Side-chain changes in a minibinder modelled against a PerC family regulator

The target was a PerC family transcriptional regulator from Hafnia alvei, and the sequence used may represent a single domain of it.

Target sequence: MTNKIAQRHNSVLRYIQKTPHVTARLLRIALPLTPKDIQQTLSLLSRREYVLRGAARGHHTYTITTLGVEWLQENCPTNLTPERMQRLDKCRRQAEQLESLGFWHRAARQWLHVLDLSPDDDARIAAVAQRERCIRMLSQ

The site centred on a target strand containing Thr63 and Ile64, the connecting Thr65, and the helix running from Thr66 through Gln73. Nearby lay the strand residue Leu52, the helical Gln17 and the loop residues Pro20 and His21. A 68-residue minibinder addressed this surface with its third and fourth helices.

Starting binder sequence: MSEKLKEALKQFSKEEIEAAKMFVEFLKENPLSHVQALLSLAKMARKKGLNPVRVHMIVEAIQKEENQ

The two are predicted to dock like this:
């Protein structure tokens, strides 16, 4: 298997991970791939069980599976260094400790540091949600 | 459970369906990101000796039904 085919699979699968229930049309708009390449790649990813094919509003949709997530982790490593991971874990623990003590303003500030250290959009969305929860606690 | 959902699930075992139902209820109490939910589902399914992709298919079907 050539590196170009593997890079194509990685690009499509990574986009599907970020955008659950995506259609082939959205993939064609978002990626520099031909419609034929998109269809070929979706077929291969489905056969390998890296995606599930569904349907919404008369169109096929695609969602990543656990096998697809694991494959990306093995073949598309994150840009986290061990040092950055340690800082991320420390900030999370500090935020949780401040919450347990009722220091919601300080905890919200620590969740901003978690956001800054987060390696991907899912981790950033989670950090924002935790900060918003702390802010809601301040309004009580 | 709707007849549409029952038909979609007839190809799955009782164990697979029960595991998926428990996981859907777990997610209602423990909101997770998409990736975190998939990794947690895989851990639960493998601990029970079940295929994670098959359990995922059932979870998707249940969530689609609940969102209609």
């Amino acid at each position: 298997m050539t590196n170009k085919i593997a890079q194509r699979h990685n690009s499509v699968l990574r986009y599907i991970q970020k955008t659950p229930h995506v259609t082939a049309r959205l993939l064609r708009i978002a990626l520099p791939l031909t419609p034929k390449d998109i269809q070929q790649t979706l077929s291969l990813l489905s056969r390998r069980e890296y995606v599930l094919r569904g349907a919404a509003r008369g169109h096929h949709t695609y969602t990543i599976t656990t096998l697809g997530v694991e494959w990306l982790q093995e073949n598309c490593p994150t840009n986290l260094t061990p040092e950055r991971m340690q800082r991320l874990d420390k900030c999370r623990r500090q935020a949780e400790q401040l919450e347990s003590l009722g220091f919601w303003h300080r905890a919200a500030r620590q969740w901003l540091h978690v956001l800054d250290l987060s390696p991907d959009d899912d981790a950033r969305i989670a950090a924002v949600a935790q900060r918003e929860r702390c802010i809601r606690m301040l309004s009580q | 459970m709707s007849e549409k959902l029952k038909e979609a699930l007839k190809q799955f075992s009782k164990e697979e369906i029960e595991a998926a139902k428990m996981f859907v209820e777990f997610l209602k109490e423990n909101p997770l990101s998409h990736v975190q939910a998939l990794l947690s589902l895989a851990k639960m399914a493998r601990k029970k000796g079940l295929n994670p992709v098959r359990v995922h298919m059932i979870v998707e079907a249940i969530q689609k039904e609940e969102n209609q």

All structures and effects described here were computed, and none was confirmed by experiment. Each variant was built on, and compared with, the working design, meaning the best one found up to that point.

A42R was predicted to impair binding severely. Ala42, in the binder's third helix, had rested against target Thr66, whereas the arginine variant could not be placed reliably on the target. A methyl group lets a helix approach its partner closely, and a long, charged side chain probably could not fit in the same space.

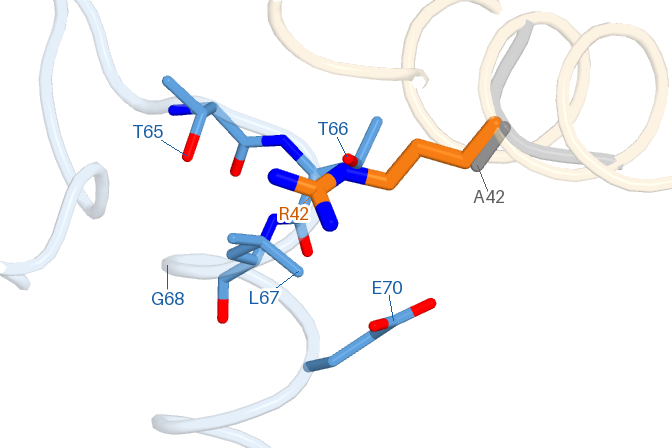
A42R overlaid on the earlier design's pose near target Thr66 and Glu70, with the old side chain in gray, the new one in orange and target residues in blue. Dashes in these pictures mark polar contacts in a single prediction; the text follows the consensus of the predictions, so the two can differ.

For L39Y, predicted affinity was much lower. Binder Leu39, also in the third helix, had made a nonpolar contact with target Val69. With tyrosine, no dependable complex emerged, suggesting that a rigid ring with a polar tip matched this surface poorly.

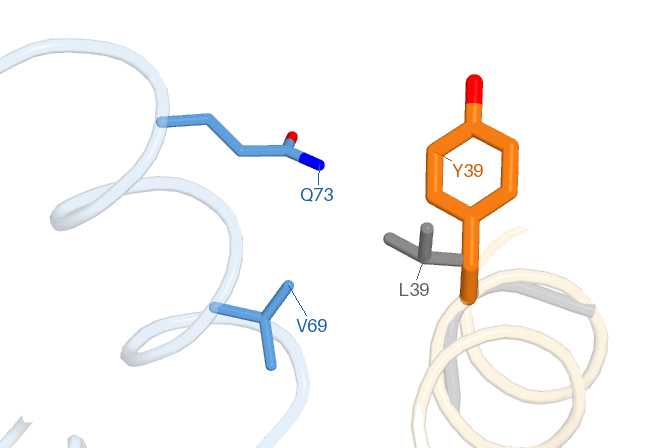
L39Y superimposed on the earlier design's pose, with target Val69 and Gln73.

L38W had a strongly negative predicted effect. Leu38 of the third helix had lain against target Ile64 and Thr66, and the tryptophan variant lacked a well-defined binding mode. The indole was plausibly too large for the space between the binder helix and these residues.

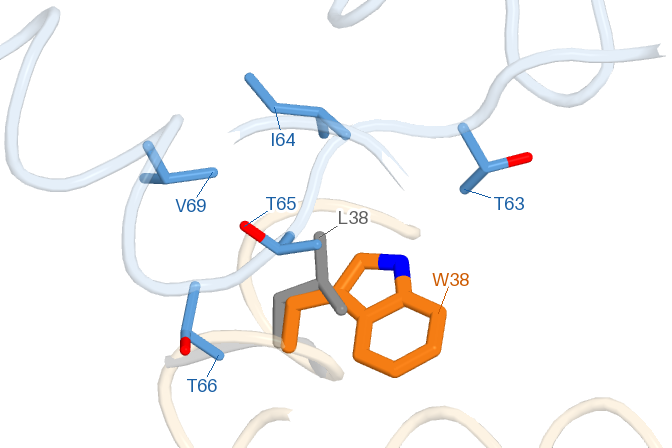
L38W placed on the earlier design's pose beside target Ile64, Thr66 and Val69.

V53I left predicted affinity essentially unchanged. Val53, in the binder's fourth helix, had touched target Thr65 and Leu67, while isoleucine kept only the Leu67 contact. The added carbon seemed to be tolerated without offering any advantage, and valine was retained.

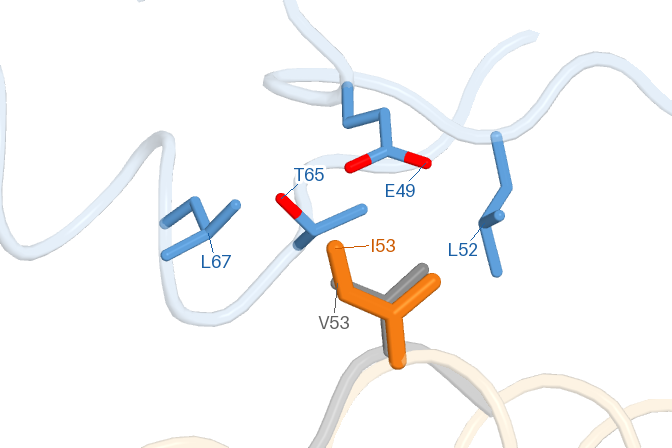
V53I shown with target Leu52, Thr65 and Leu67.

N51H was predicted to improve binding. Asn51, in the loop before the binder's fourth helix, had no consistent partner on the target, but histidine formed a hydrogen bond to target Glu49. The imidazole reaches slightly farther than the amide and may have presented a better donor to the carboxylate. Elsewhere, binder Leu41 gained contact with target Thr66 and binder His56 with target Thr65, while binder Glu60 lost a hydrogen bond to target His21. The benefit may therefore have included a small resettling of the interface. This variant became the working design.

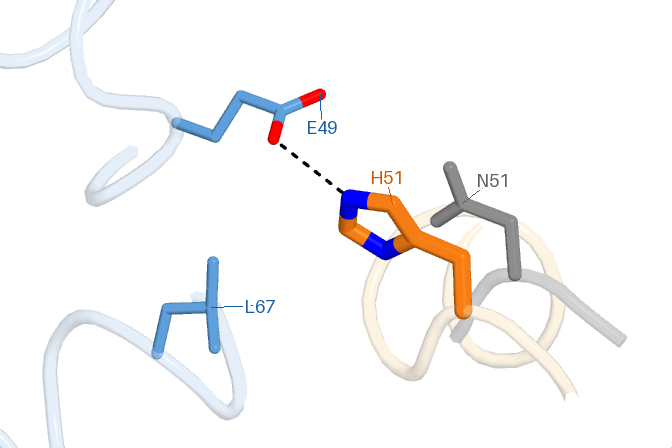
N51H shown with target Glu49 and Leu67.

A42P was expected to reduce affinity sharply. The model no longer settled on a bound arrangement, in place of one with binder Ala42 against target Thr66. Proline lacks the backbone NH that a helix needs and may have distorted the third helix. Together with the arginine result, this suggested that position 42 needed to be both small and compatible with a helix.

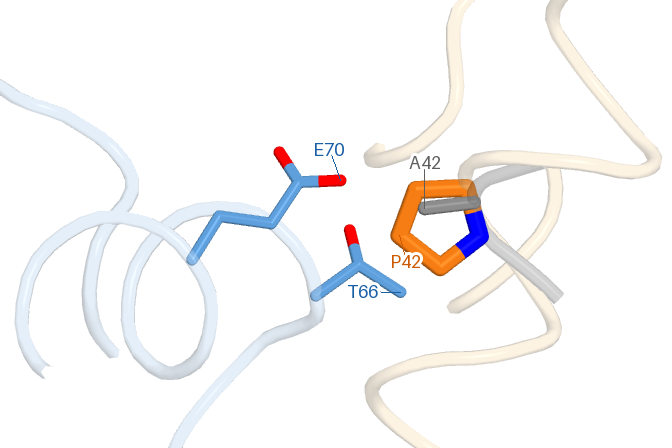
A42P overlaid on the earlier design's pose next to target Thr66 and Glu70.

With V35N, predicted affinity fell steeply. Val35 of the third helix had packed against target Gln17, and the asparagine variant gave no trustworthy pose. Although glutamine can form hydrogen bonds, its side chain also offers methylene groups, which may have been better served by a nonpolar neighbour.

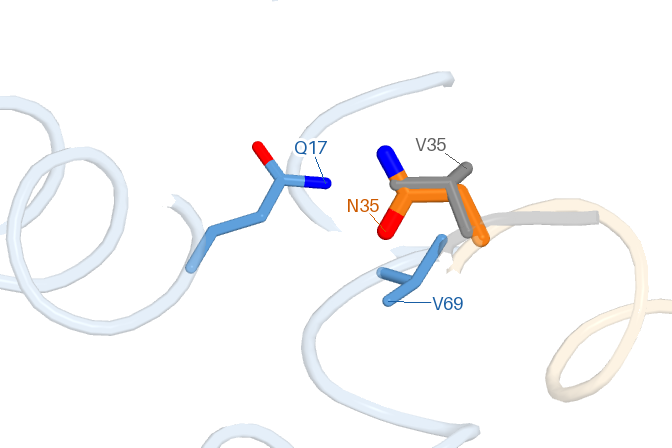
V35N shown with target Gln17 and Val69.

L38Y was predicted to impair binding greatly. In the working design, binder Leu38 contacted target Ile64, Thr66 and Val69, but with tyrosine the placement of the binder became uncertain. As with tryptophan, the likely difficulty was an aromatic ring in a space suited to an aliphatic side chain.

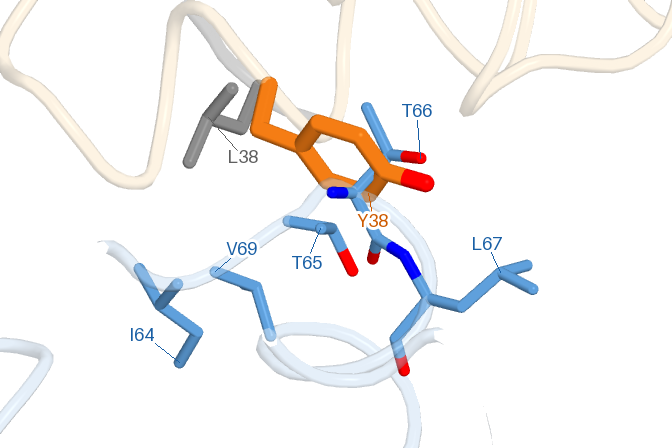
L38Y superimposed on the earlier design's pose near target Ile64, Thr66 and Val69.

The predicted effect of Q36E was neutral. Gln36, in the third helix, had leaned on target Met85, whereas glutamate only grazed target Pro82 and Gln86. Losing the methionine contact and adding a charge made little difference, consistent with a peripheral position. The change was not carried forward.

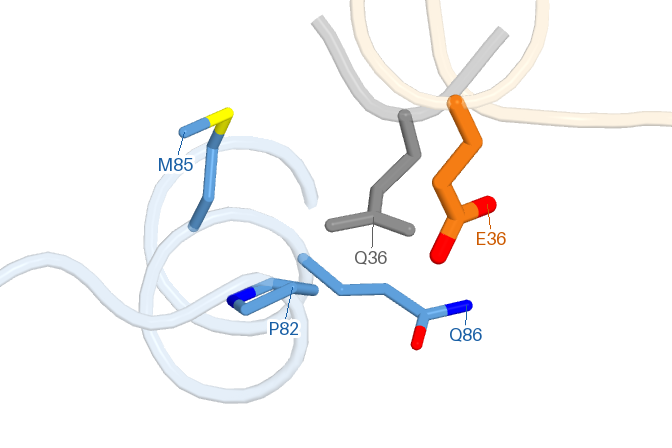
Q36E shown with target Pro82, Met85 and Gln86.

The paired changes K43Q/R46H gave much lower predicted affinity. Both lay in the third helix, where Lys43 had no persistent target contact and Arg46 formed a salt bridge with target Glu70. The variant yielded no reliable complex. Histidine is shorter than arginine and mostly uncharged, so loss of the salt bridge was a plausible cause, although the two changes were not separated.

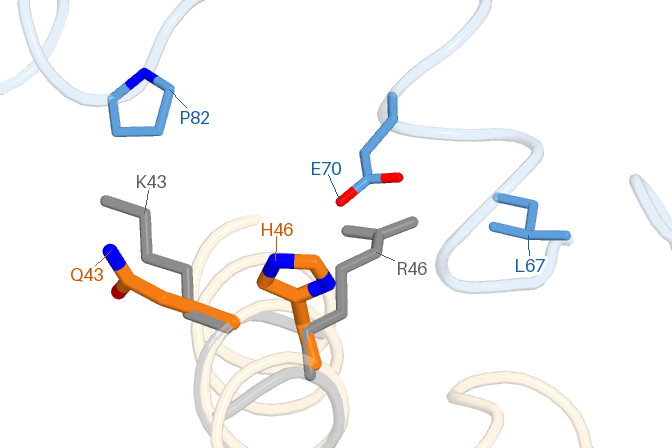
K43Q/R46H overlaid on the earlier design's pose with target Leu67, Glu70 and Pro82.

L39V was expected to reduce affinity. Binder Leu39 had reached target Val69 and Gln73, and the shorter valine maintained neither contact. Since tyrosine had also been unfavourable, the position appeared to need the reach of leucine without the bulk of a ring.

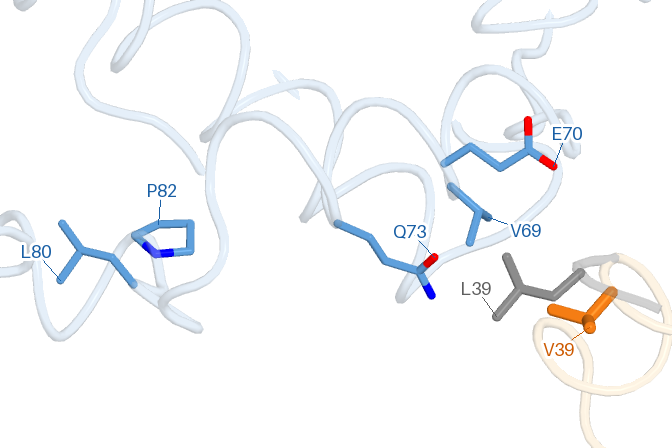
L39V shown with target Val69, Glu70 and Gln73.

For E60M, predicted affinity was higher. Glu60, in the fourth helix, had by this stage only a marginal contact with target His21. Methionine made a similarly faint one with target Leu52, and binder Leu39 gained contact with target Glu70. These contacts did not fully explain the gain, though removing a poorly paired charge near a nonpolar residue may have helped. Met60 joined His51 in the working design.

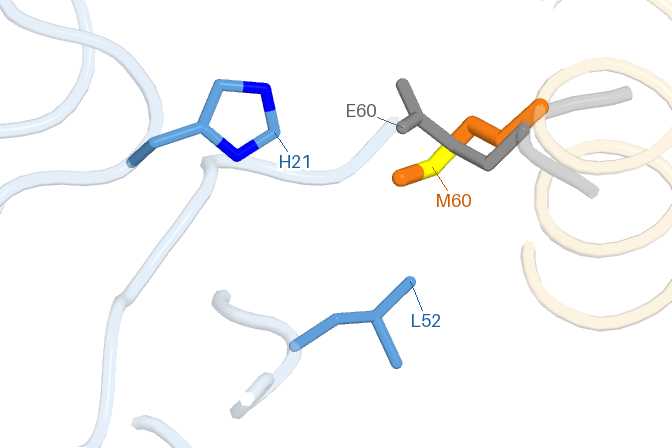
E60M shown with target His21 and Leu52.

L38A had a negative predicted effect. Alanine still touched target Thr66 and Val69, as binder Leu38 had, but its neighbours were disturbed. Binder Val35 moved from target Gln17 to Gln73, and binder Leu39 and Ala42 lost their contacts with target Val69 and Thr66, respectively. Leucine thus seemed to seat the third helix, filling a space that alanine underfilled and the aromatic residues overfilled.

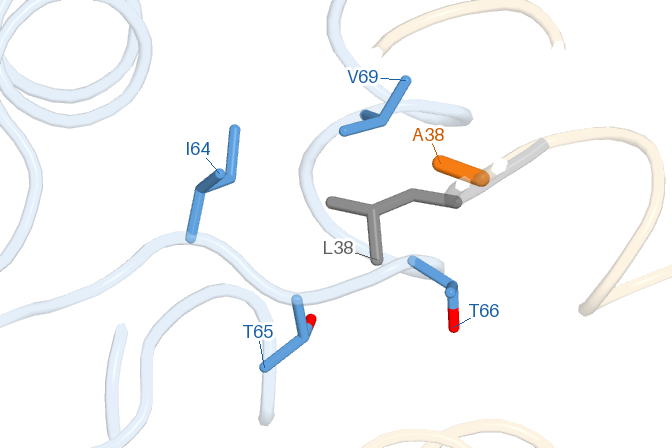
L38A shown with target Ile64, Thr66 and Val69.

R46E was predicted to impair binding drastically. It replaced the binder arginine that paired with target Glu70 by another acid, and no convincing bound pose remained. An attraction had presumably become a repulsion. This single change supported the view that the lost salt bridge had also mattered in K43Q/R46H.

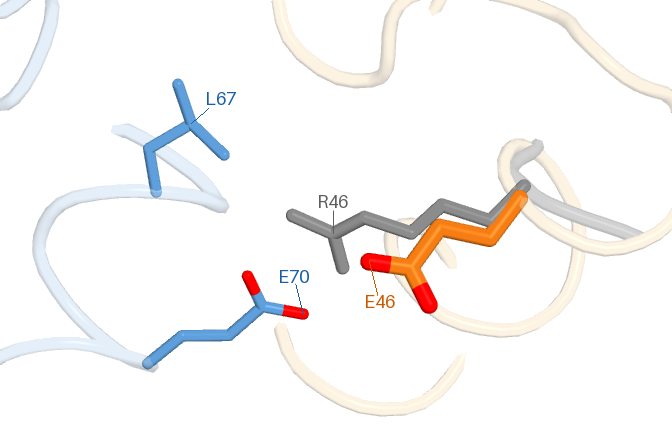
R46E placed on the earlier design's pose beside target Leu67 and Glu70.

M44F/H56Q was expected to enhance affinity substantially. Position 44, in the third helix, made no sustained target contact as either methionine or phenylalanine. In the fourth helix, His56 had packed against target Thr65 and Thr66. Glutamine kept the Thr65 contact and formed hydrogen bonds to the backbone of target Ile64 and Thr66. Binder His34 also gained contact with target Pro20, and binder Pro52 with target Thr66. A flexible amide that both donates and accepts hydrogen bonds suits exposed backbone, making Gln56 the more evident explanation. However, neither change was tested alone, and Phe44 may have acted through the binder's own packing. Both entered the working design.

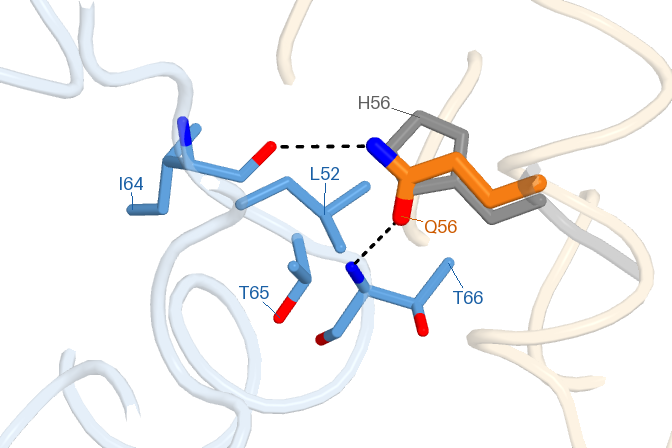
H56Q shown with target Leu52, Ile64, Thr65 and Thr66.

When L38Y was introduced into this updated design, its predicted effect was again strongly negative. Binder Leu38 had been in contact with target Thr66 and Val69, and tyrosine once more left the complex poorly defined. The changes made elsewhere had apparently created no room for a ring.

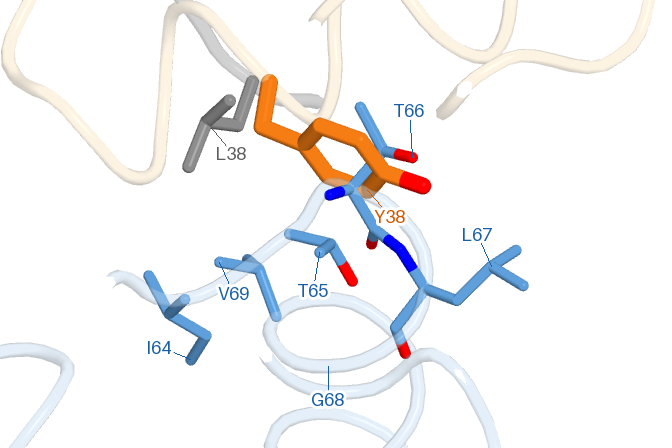
L38Y overlaid on the earlier design's pose with target Thr65, Thr66 and Val69.

The best design overall carried M44F/N51H/H56Q/E60M. Its predicted affinity was much higher than that of the starting binder, and its interface was modelled with confidence.

Final binder sequence: MSEKLKEALKQFSKEEIEAAKMFVEFLKENPLSHVQALLSLAKFARKKGLHPVRVQMIVMAIQKEENQ

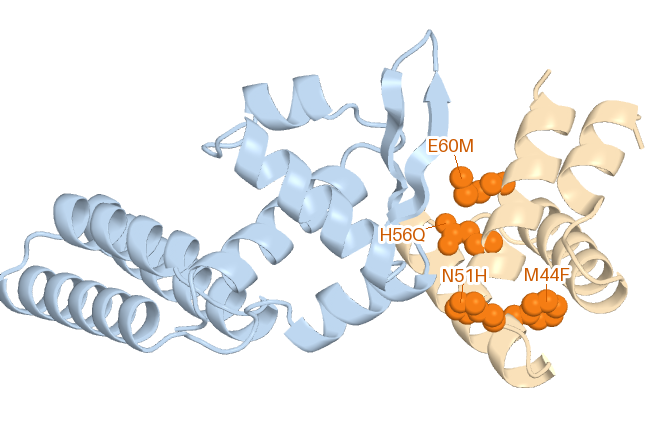
The final complex, with the target in pale blue, the binder in pale orange and the side chains that differ from the start as orange spheres.

For this target, the predictions favoured a closely fitted, largely aliphatic face on the binder's third helix. This comprised valine at 35 against target Gln17, leucine at 38 against Thr66 and Val69, leucine at 39 against Val69 and Gln73, and alanine at 42 against Thr66. Beside that face, they favoured polar groups with specific partners: arginine at 46 for target Glu70, histidine at 51 for target Glu49 and, as tested together with Phe44, glutamine at 56 for the backbone of target Ile64 and Thr66. Methionine was preferred to glutamate at 60, where it finally lay against target Thr63, while positions 36 and 53 tolerated the conservative changes tried. The predictions argued against aromatic rings or shortened side chains at 38 and 39, asparagine at 35, arginine or proline at 42, and giving up the positive charge that faced target Glu70.